# Fitting an antibody to a small Treponema protein

A surface that mixes oily, polar and charged groups poses a chemical problem: a binder gains by covering hydrocarbon, but pays for any polar group it strips of water and leaves without a partner. Here that surface belongs to ABC-three component system middle component 7 from Treponema, possibly just one domain of it, and the binder is an antibody Fv.

Target sequence: MKLPSKIFTYKESCLSKLAPVLKFLEEKDCSPAEVYKANKKIFKNTSDFADCLTVLFALGKIKFDQKSERIELC

Starting design: VH: EVQLLESGGGLEQPGGSLRLSCVVSGFPVSDHIMNWVRQAPGKGLEWVAIISGLQAFRYHADSVKGRFTISRDDSKNTLFLQMNNLRAEDTAVYYCTTVIFDEDGNQFSFWGQGTLVTVSS VL: DIVMTQSPLSLPVSPGEPASISCRSTQSDDDDDNIELDWYLQKPGQSPQLLIYLVSNRASGVPDRFSGSGSGTYFTLKISRVEAEDFGVYYCVQNDVSSLTFGQGTKLEIK

This is the structural model for those sequences.
């Protein structure tokens, strides 16, 4: 399986983690580091967190503003 | 087999530009956080830049912000560092590197061999 | 700004003796959560190699004479019995998603 199947695998493993991240971002725009720090216990490591952000980005739920360096809900 | 191969280093004058490449095999660069890390001669390791999977975000160290840009080309599975307005303090060996966790939670760290950038008049 | 401070910067050791290297982060006060802290060894002329990840986990192929511990802002790498292949420069690294922060390095050298 190539890129799409790996993304599907991560998507399934990330499902329980997406809602807490989205709920946290409903309160304010945050840097990736701020989101991770507030939710550290959900994730095994920074790579696990980055995968979750990647899924949310691919689903069109978040975007990253390079100038402010913050994640915003779409 | 995972392999990271840096290239594009060389001798340049202050104010000049170079573009470093890191050709990756064994995994898609789009799936993982990728970093550039440098080491000046006789000095320690210094982080330079990071790019996330699917380019969701990019960050640069304050020392290079505005001058260096991390990027990647997913179709070529290649990471880049565009280096503009070079200074003598940018002289270093530049490494591309990543950390990958497998399904069992084991961490693997991969580093290229490095490419030397020398900035002198 | 996070700063990682290693101690000592130079550690002369005879083979067969133990070694201990510390790493301290200047993170915000009262952060009791573990940071993602890794330890690397760089031998002369080589790229860094991973020894310990997530504070205490040995990377594949790393002998059990290496151990990591710590929490909060203070972390330690121990070598129970230094061997000839252990000499080089050790780095602690904090990963906070948006950057990596390296300690300044500890040179483990023959006494």
């Amino acid at each position: 399986m190539k890129l799409p199947s790996k993304i599907f695998t991560y998507k399934e493993s990330c499902l329980s983690k997406l809602a807490p991240v989205l709920k946290f971002l409903e309160e304010k725009d945050c840097s990736p580091a701020e989101v991770y720090k507030a939710n550290k216990k959900i994730f095994k490591n920074t790579s696990d967190f980055a995968d979750c952000l990647t899924v949310l980005f691919a689903l069109g739920k978040i975007k990253f503003d390079q100038k402010s360096e913050r994640i915003e809900l779409c | 087999e995972v392999q990271l191969l840096e290239s594009g280093g060389g001798l340049e004058q202050p104010g000049g530009s170079l573009r470093l490449s890191c050709v990756v095999s064994g995994f898609p660069v789009s799936d993982h956080i990728m970093n550039w890390v440098r080491q000046a001669p006789g000095k320690g390791l210094e982080w330079v830049a990071i790019i996330s999977g699917l380019q969701a975000f990019r960050y640069h160290a304050d020392s290079v912000k505005g001058r260096f840009t991390i990027s990647r080309d997913d179709s070529k599975n290649t990471l880049f560092l565009q280096m503009n307005n070079l200074r003598a303090e940018d002289t270093a060996v530049y490494y591309c590197t990543t950390v990958i966790f497998d399904e069992d939670g084991n961490q693997f760290s991969f580093w290229g061999q490095g490419t030397l950038v020398t900035v002198s008049s | 700004d996070i700063v990682m401070t290693q101690s000592p910067l130079s550690l002369p050791v005879s083979p067969g003796e133990p070694a201990s290297i510390s790493c301290r982060s200047t993170q915000s006060d009262d952060d009791d959560d573990n940071i993602e802290l890794d330890w690397y060894l760089q031998k002369p002329g080589q790229s860094p190699q991973l020894l310990i990840y997530l504070v205490s986990n040995r990377a594949s192929g790393v002998p059990d004479r290496f151990s990591g511990s710590g929490s909060g802002t203070y972390f330690t790498l121990k070598i129970s019995r230094v061997e000839a292949e252990d000499f080089g420069v050790y780095y602690c690294v904090q990963n906070d998603v948006s950057s990596l922060t390296f300690g300044q390095g500890t040179k483990l050298e023959i006494k």

All structures and binding effects are computed, not measured. H: and L: mark the antibody's heavy and light chains, each numbered sequentially, and unprefixed residues belong to the target. Each variant is built on and compared with the template, the best design so far.

## 1. Is predicted binding worse or better with H:L54I and L:N95H?

Worse, so the starting design remains the template. In CDR-H2, isoleucine rests against T54 and F57 as leucine does. In CDR-L3, histidine gives up the asparagine's hydrogen bond and packing with T46. That loss is a plausible cause, though the pose also shifts and neither substitution is tested alone.

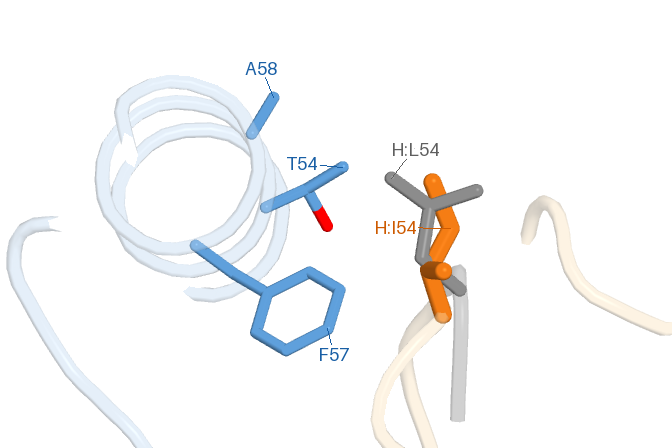
H:L54I near T54, F57 and A58, with the old side chain gray, the new one orange and target residues blue. These views use one predicted model apiece and draw its polar contacts as dashes; the discussion ignores those that don't recur across predictions.

## 2. What impact do H:Y59H and L:D96Q have on binding strength?

Predicted strength is essentially unaffected, and the template stays. The CDR-H2 tyrosine lies against P32, F64 and E69 and hydrogen-bonds to the E69 backbone. The smaller histidine reaches only E69, still with a hydrogen bond, as the pose shifts. Position L:96 in CDR-L3 only grazes A33 either way.

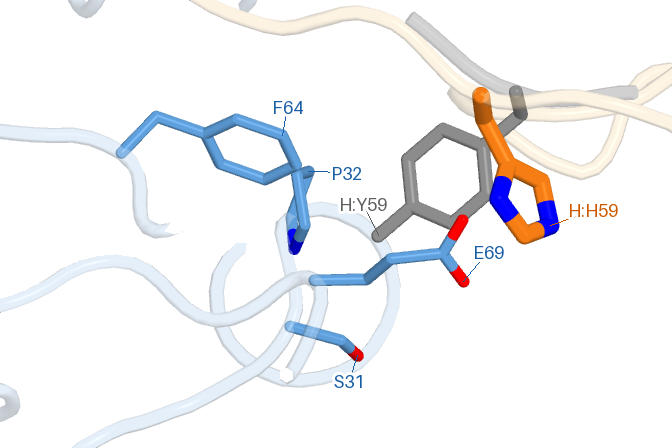
H:Y59H with S31, P32, F64 and E69.

## 3. In what direction, if any, does H:S30A move binding?

Predicted binding stays put, as does the template. Neither residue at this CDR-H1 position touches the target steadily, so the serine hydroxyl appears dispensable.

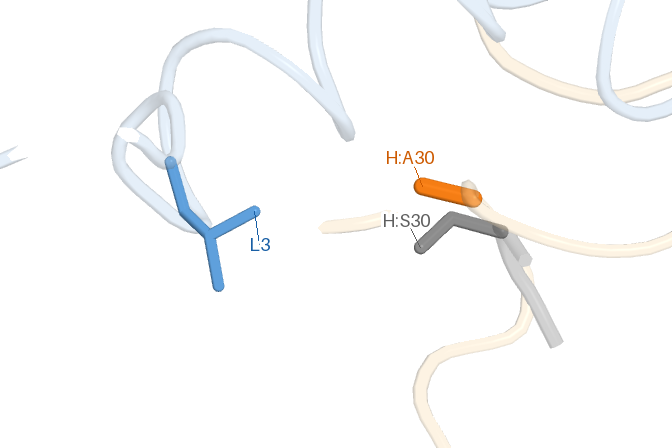
H:S30A with the target's L3.

## 4. Is the variant with H:F57K and L:N95L better, worse or a tie?

It is predicted to be far worse and is dropped. In the template, H:F57 of CDR-H2 nestles against P32, L53 and F64. Lysine would bring a charge to that oily patch, while leucine at L:95 cannot hydrogen-bond to T46. Either could hurt, but the variant has no reliable pose to examine.

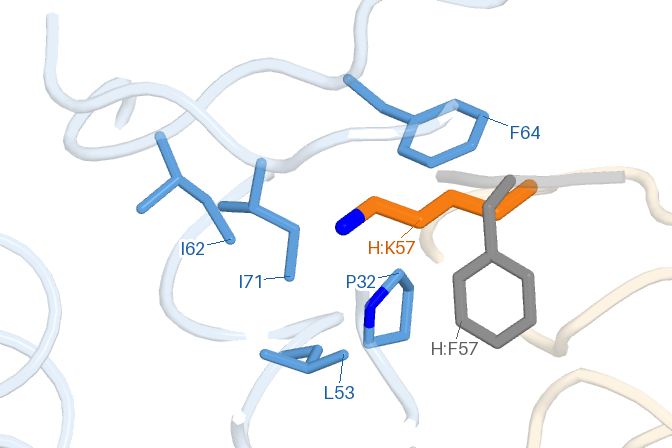
H:F57K, laid onto the template's pose, with P32, L53, I62, F64 and I71.

## 5. Does the variant with H:A56W and L:E36Y gain or lose affinity?

It loses predicted affinity and is set aside. Tryptophan in CDR-H2 extends the alanine's contact with F57 to F64 and Q66. In CDR-L1, tyrosine trades the glutamate's hydrogen bonds to T46 for bonds to Y36 and the backbone of K44 and N45. The pose shifts, and H:R58 loses its backbone bond to Q66. The new contacts may not repay those losses.

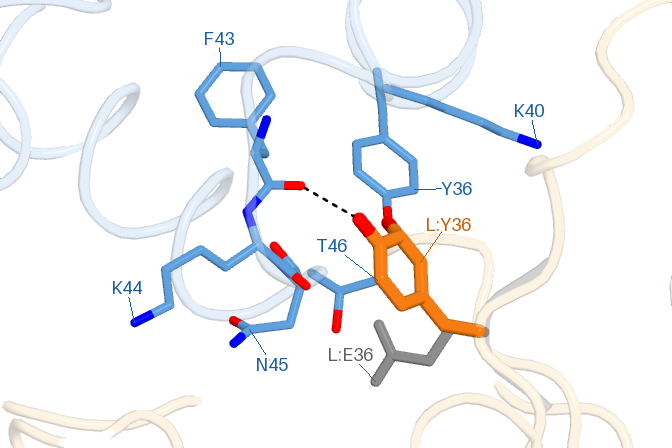
L:E36Y with Y36, K44, N45 and T46.

## 6. Is binding worse or better with H:S30G, H:D31E and H:F57L?

The prediction is far worse, and the template is retained. In CDR-H1, glycine adds flexibility and glutamate lengthens a side chain that rests on K6. Leucine keeps H:57 hydrophobic but lacks the ring's broad face. With no dependable pose, the blame cannot be divided.

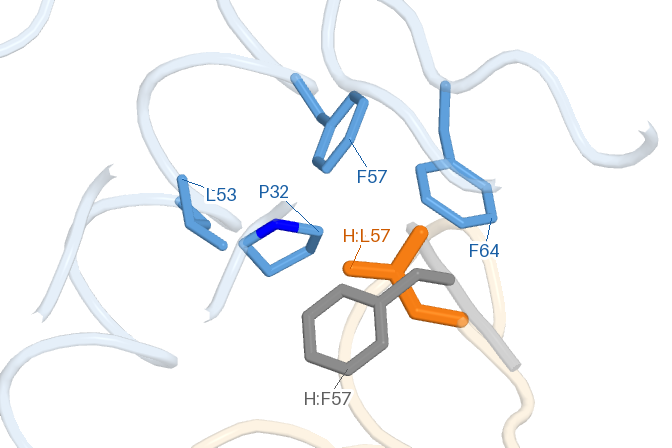
H:F57L with P32, L53, F57 and F64.

## 7. What impact do L:N95A and L:D96K have on binding strength?

Predicted strength decreases, so neither is kept. Alanine cannot make the asparagine's hydrogen bond to T46 and hardly reaches that residue. Lysine reverses the charge at L:96 and only brushes T46. Losing the bond may matter, although the charge reversal could also contribute.

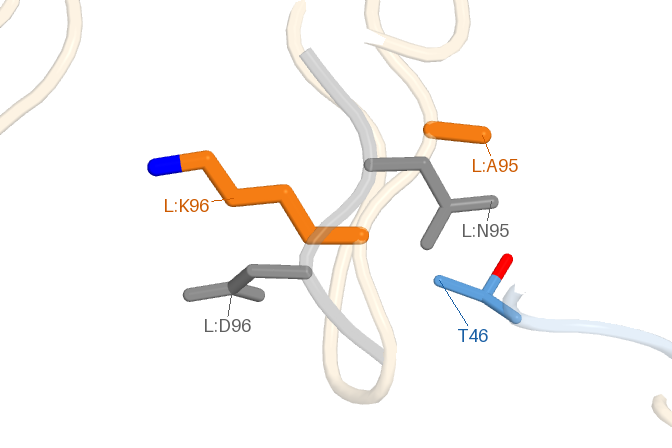
L:N95A and L:D96K beside T46.

## 8. In what direction, if any, do H:F57L and L:N95L move binding?

Downward in the prediction, leaving the template in place. The pair removes both the ring against P32, L53 and F64 and a hydrogen-bond partner for T46, and the pose is uncertain. No charge is added, which suggests that hydrophobicity alone is not enough at one or both positions.

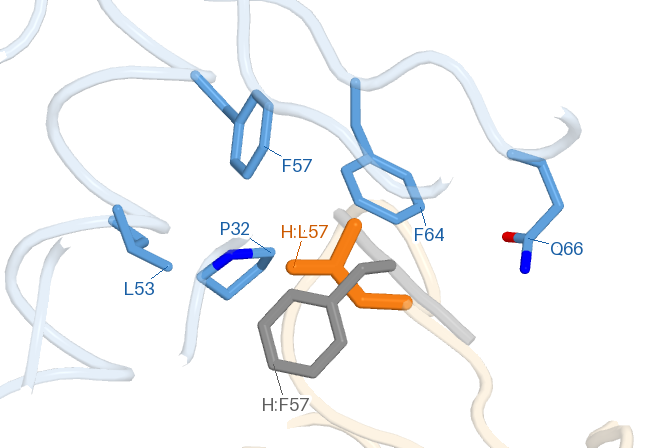
H:F57L with P32, L53, F64 and Q66.

## 9. Is the H:L54F variant better, worse or a tie?

A predicted tie, so the template stands. Phenylalanine keeps the leucine's contact with T54 but exchanges F57 for A58 as the pose adjusts. This helical stretch seems to accept different hydrophobic shapes without rewarding extra bulk.

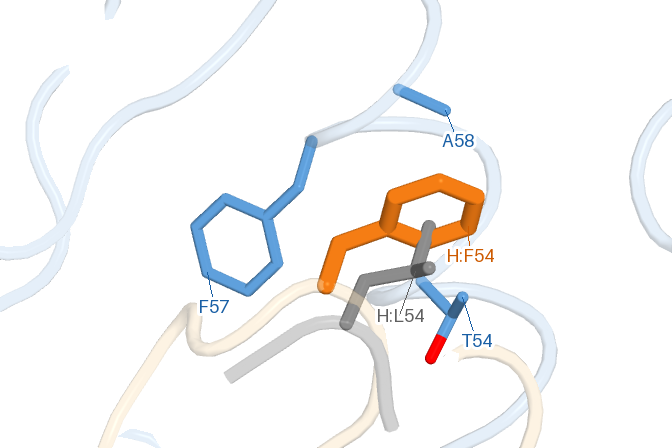
H:L54F with T54, F57 and A58.

## 10. Does the H:Q55L variant gain or lose affinity?

It gains predicted affinity and becomes the template. The CDR-H2 glutamine has no steady target contact, whereas leucine settles against L53, F57 and F64 and its backbone hydrogen-bonds to Q66. The pose shifts, taking H:Y59 from P32 to A33. This lone substitution earns the credit, probably because hydrocarbon suits these nonpolar neighbors better than an amide does.

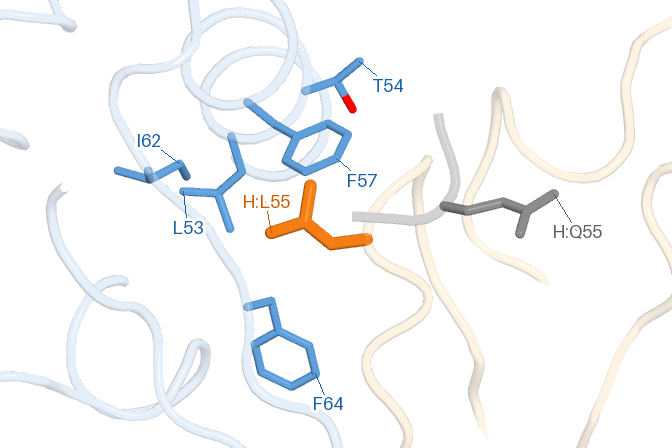
H:Q55L with L53, F57, I62 and F64.

## 11. Is binding worse or better with H:L55P?

It is predicted to be worse, and leucine stays. Proline touches only F57, giving up L53, F64 and the backbone bond to Q66. Its short ring also constrains the loop and leaves no backbone NH, so both reach and backbone chemistry may explain the decline.

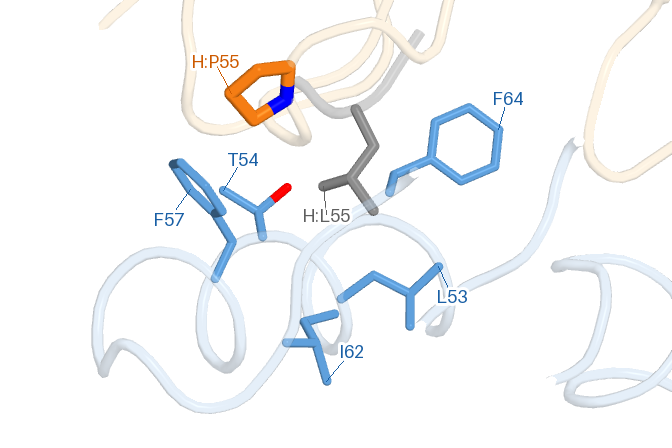
H:L55P with L53, F57, I62 and F64.

## 12. What impact do H:L55F, L:E36Q and L:N95G have on binding strength?

Predicted strength falls sharply, and none is kept. Phenylalanine holds F57 and F64 and reaches I62, K63 and I71, but loses L53 and the Q66 bond. Glutamine at L:36 touches T46 without the glutamate's hydrogen bonds. Position L:95 is already marginal in this template, so the other substitutions are likelier causes, though none is isolated.

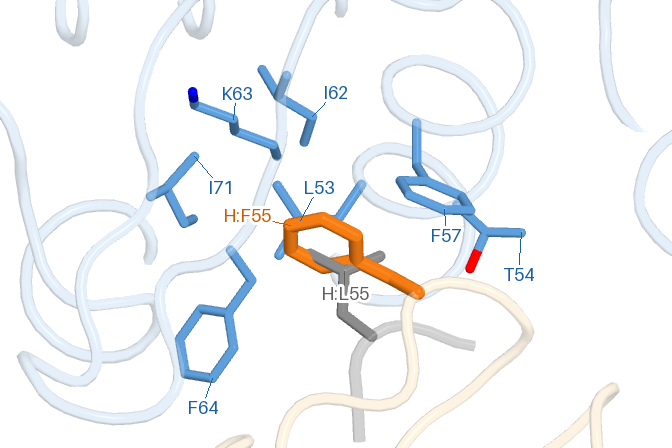
H:L55F with L53, F57, I62, K63, F64 and I71.

## 13. In what direction, if any, do H:Y59R and L:N95G move binding?

Steeply downward in the prediction, so the template holds. Arginine forms a salt bridge with E69 but abandons the tyrosine's packing and hydrogen bond at A33. Glycine loses the faint touch on T46. As the pose shifts, H:F57 leaves L53 and H:L55 loses its Q66 bond. One salt bridge may be poor compensation for that disruption.

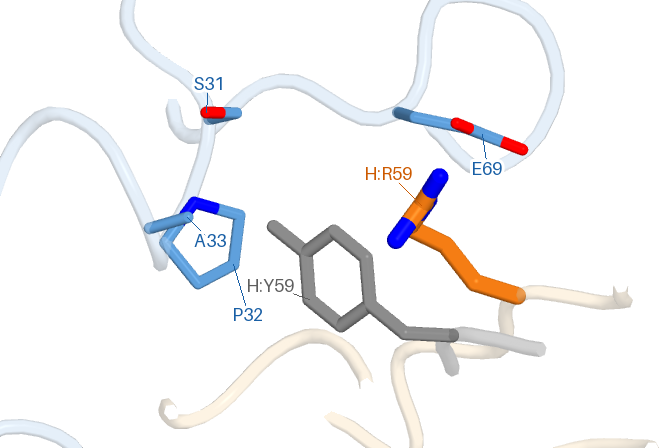
H:Y59R with S31, P32, A33 and E69.

## 14. Is the variant with H:F57W and H:Q107R better, worse or a tie?

It is predicted to be better and takes over as the template. Tryptophan keeps P32, L53 and F64 and adds F49 and A50, apparently covering the hydrophobic patch more fully. Neither residue at H:107 in CDR-H3 contacts the target steadily. The larger ring is the likelier cause, but an indirect effect of arginine remains possible.

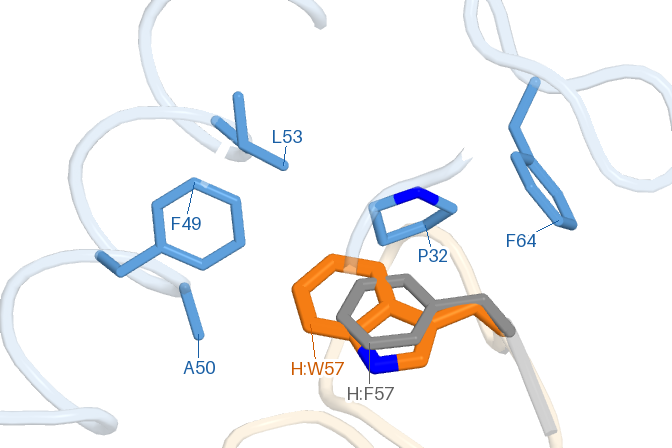
H:F57W with P32, F49, A50, L53 and F64.

## 15. Does the variant with H:L54I and L:N34Y gain or lose affinity?

Neither; predicted affinity is roughly conserved, and the template is unchanged. Isoleucine again preserves the contacts with T54 and F57. In CDR-L1, asparagine hardly reaches K40, while tyrosine lies against it and adds a backbone hydrogen bond. The closer contact brings no evident benefit.

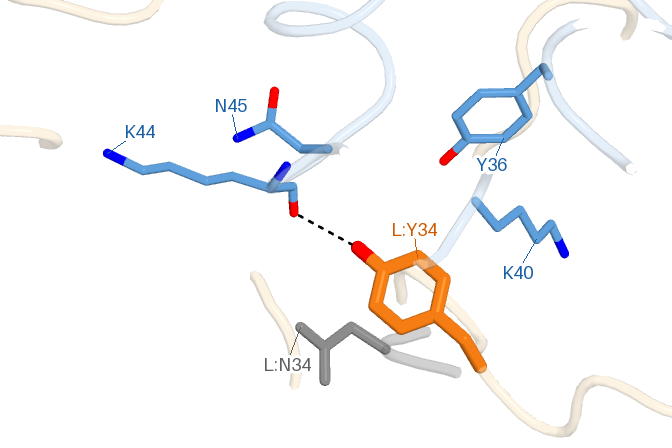
L:N34Y with Y36, K40, K44 and N45.

## 16. Is binding worse or better with H:S52A, H:L54I and H:F108Y?

The prediction is better, and all three enter the template. H:52 in CDR-H2 and H:108 in CDR-H3 have no steady target contact before or after, and H:54 keeps T54 and F57. Elsewhere, H:L55 gains I71 and L:N34 gains K41, while H:A56 loses a backbone bond to Q66. Subtle loop repositioning is possible, but the contacts do not clearly explain the gain.

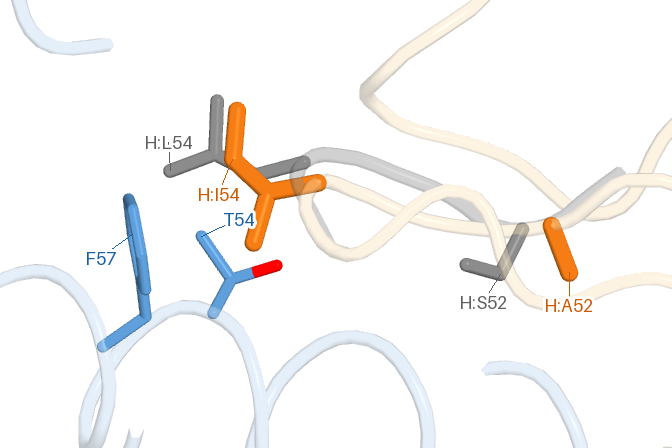
H:L54I and H:S52A with T54 and F57.

## 17. What impact do H:W57V and H:E103Y have on binding strength?

Predicted strength drops greatly, and both are discarded. Valine retains P32 and F64 but cannot reach F49, A50 or L53. Tyrosine in CDR-H3 gains packing and a backbone hydrogen bond with K2, where glutamate has no steady contact. Uncovering the hydrophobic patch is the more plausible cause, although the two changes are not separated.

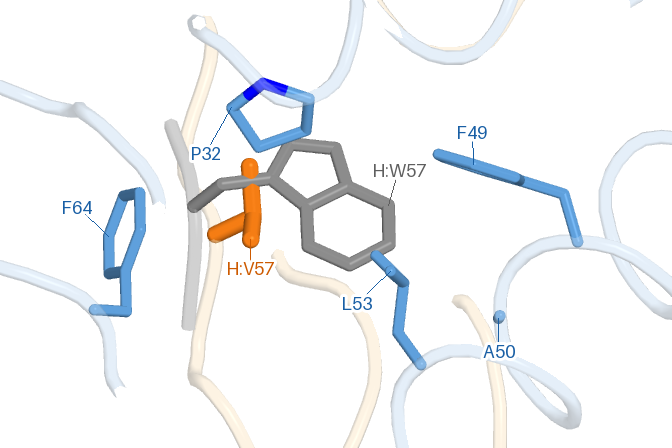
H:W57V with P32, F49, A50, L53 and F64.

## The final design and what the target favors

Variant 16 is the best overall, carrying H:S52A, H:L54I, H:Q55L, H:F57W, H:Q107R and H:F108Y. It is predicted to bind far better than the start, with a confidently modelled interface.

Final design: VH: EVQLLESGGGLEQPGGSLRLSCVVSGFPVSDHIMNWVRQAPGKGLEWVAIIAGILAWRYHADSVKGRFTISRDDSKNTLFLQMNNLRAEDTAVYYCTTVIFDEDGNRYSFWGQGTLVTVSS VL: DIVMTQSPLSLPVSPGEPASISCRSTQSDDDDDNIELDWYLQKPGQSPQLLIYLVSNRASGVPDRFSGSGSGTYFTLKISRVEAEDFGVYYCVQNDVSSLTFGQGTKLEIK

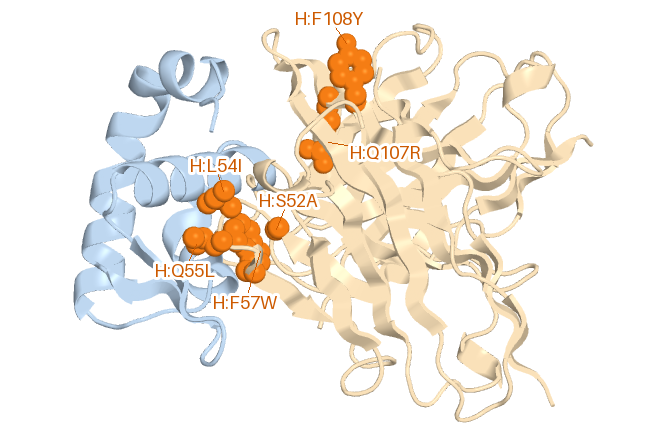
The final complex, with the target pale blue, the binder pale orange and side chains that differ from the start as orange spheres.

The predictions favor a hydrophobic CDR-H2. They point to a large aromatic at H:57, best seen with tryptophan across P32, F49, A50, L53 and F64, and to leucine at H:55 against L53, F57, F64 and I71. H:54 tolerates several hydrophobic shapes beside T54.

Around this core, the favored design keeps H:Y59 on A33, L:E36 hydrogen-bonded to T46 and L:D31 in a salt bridge with K41. H:I33, H:F101 and L:V97 add packing around T46, though their roles are untested.

The predictions discourage proline at H:55 and smaller or charged residues at H:57. Variants replacing L:E36 or L:N95, or placing arginine at H:59, also fare worse, although always alongside other substitutions. Extra contacts at the edge do not appear to make up for a weakened hydrophobic core.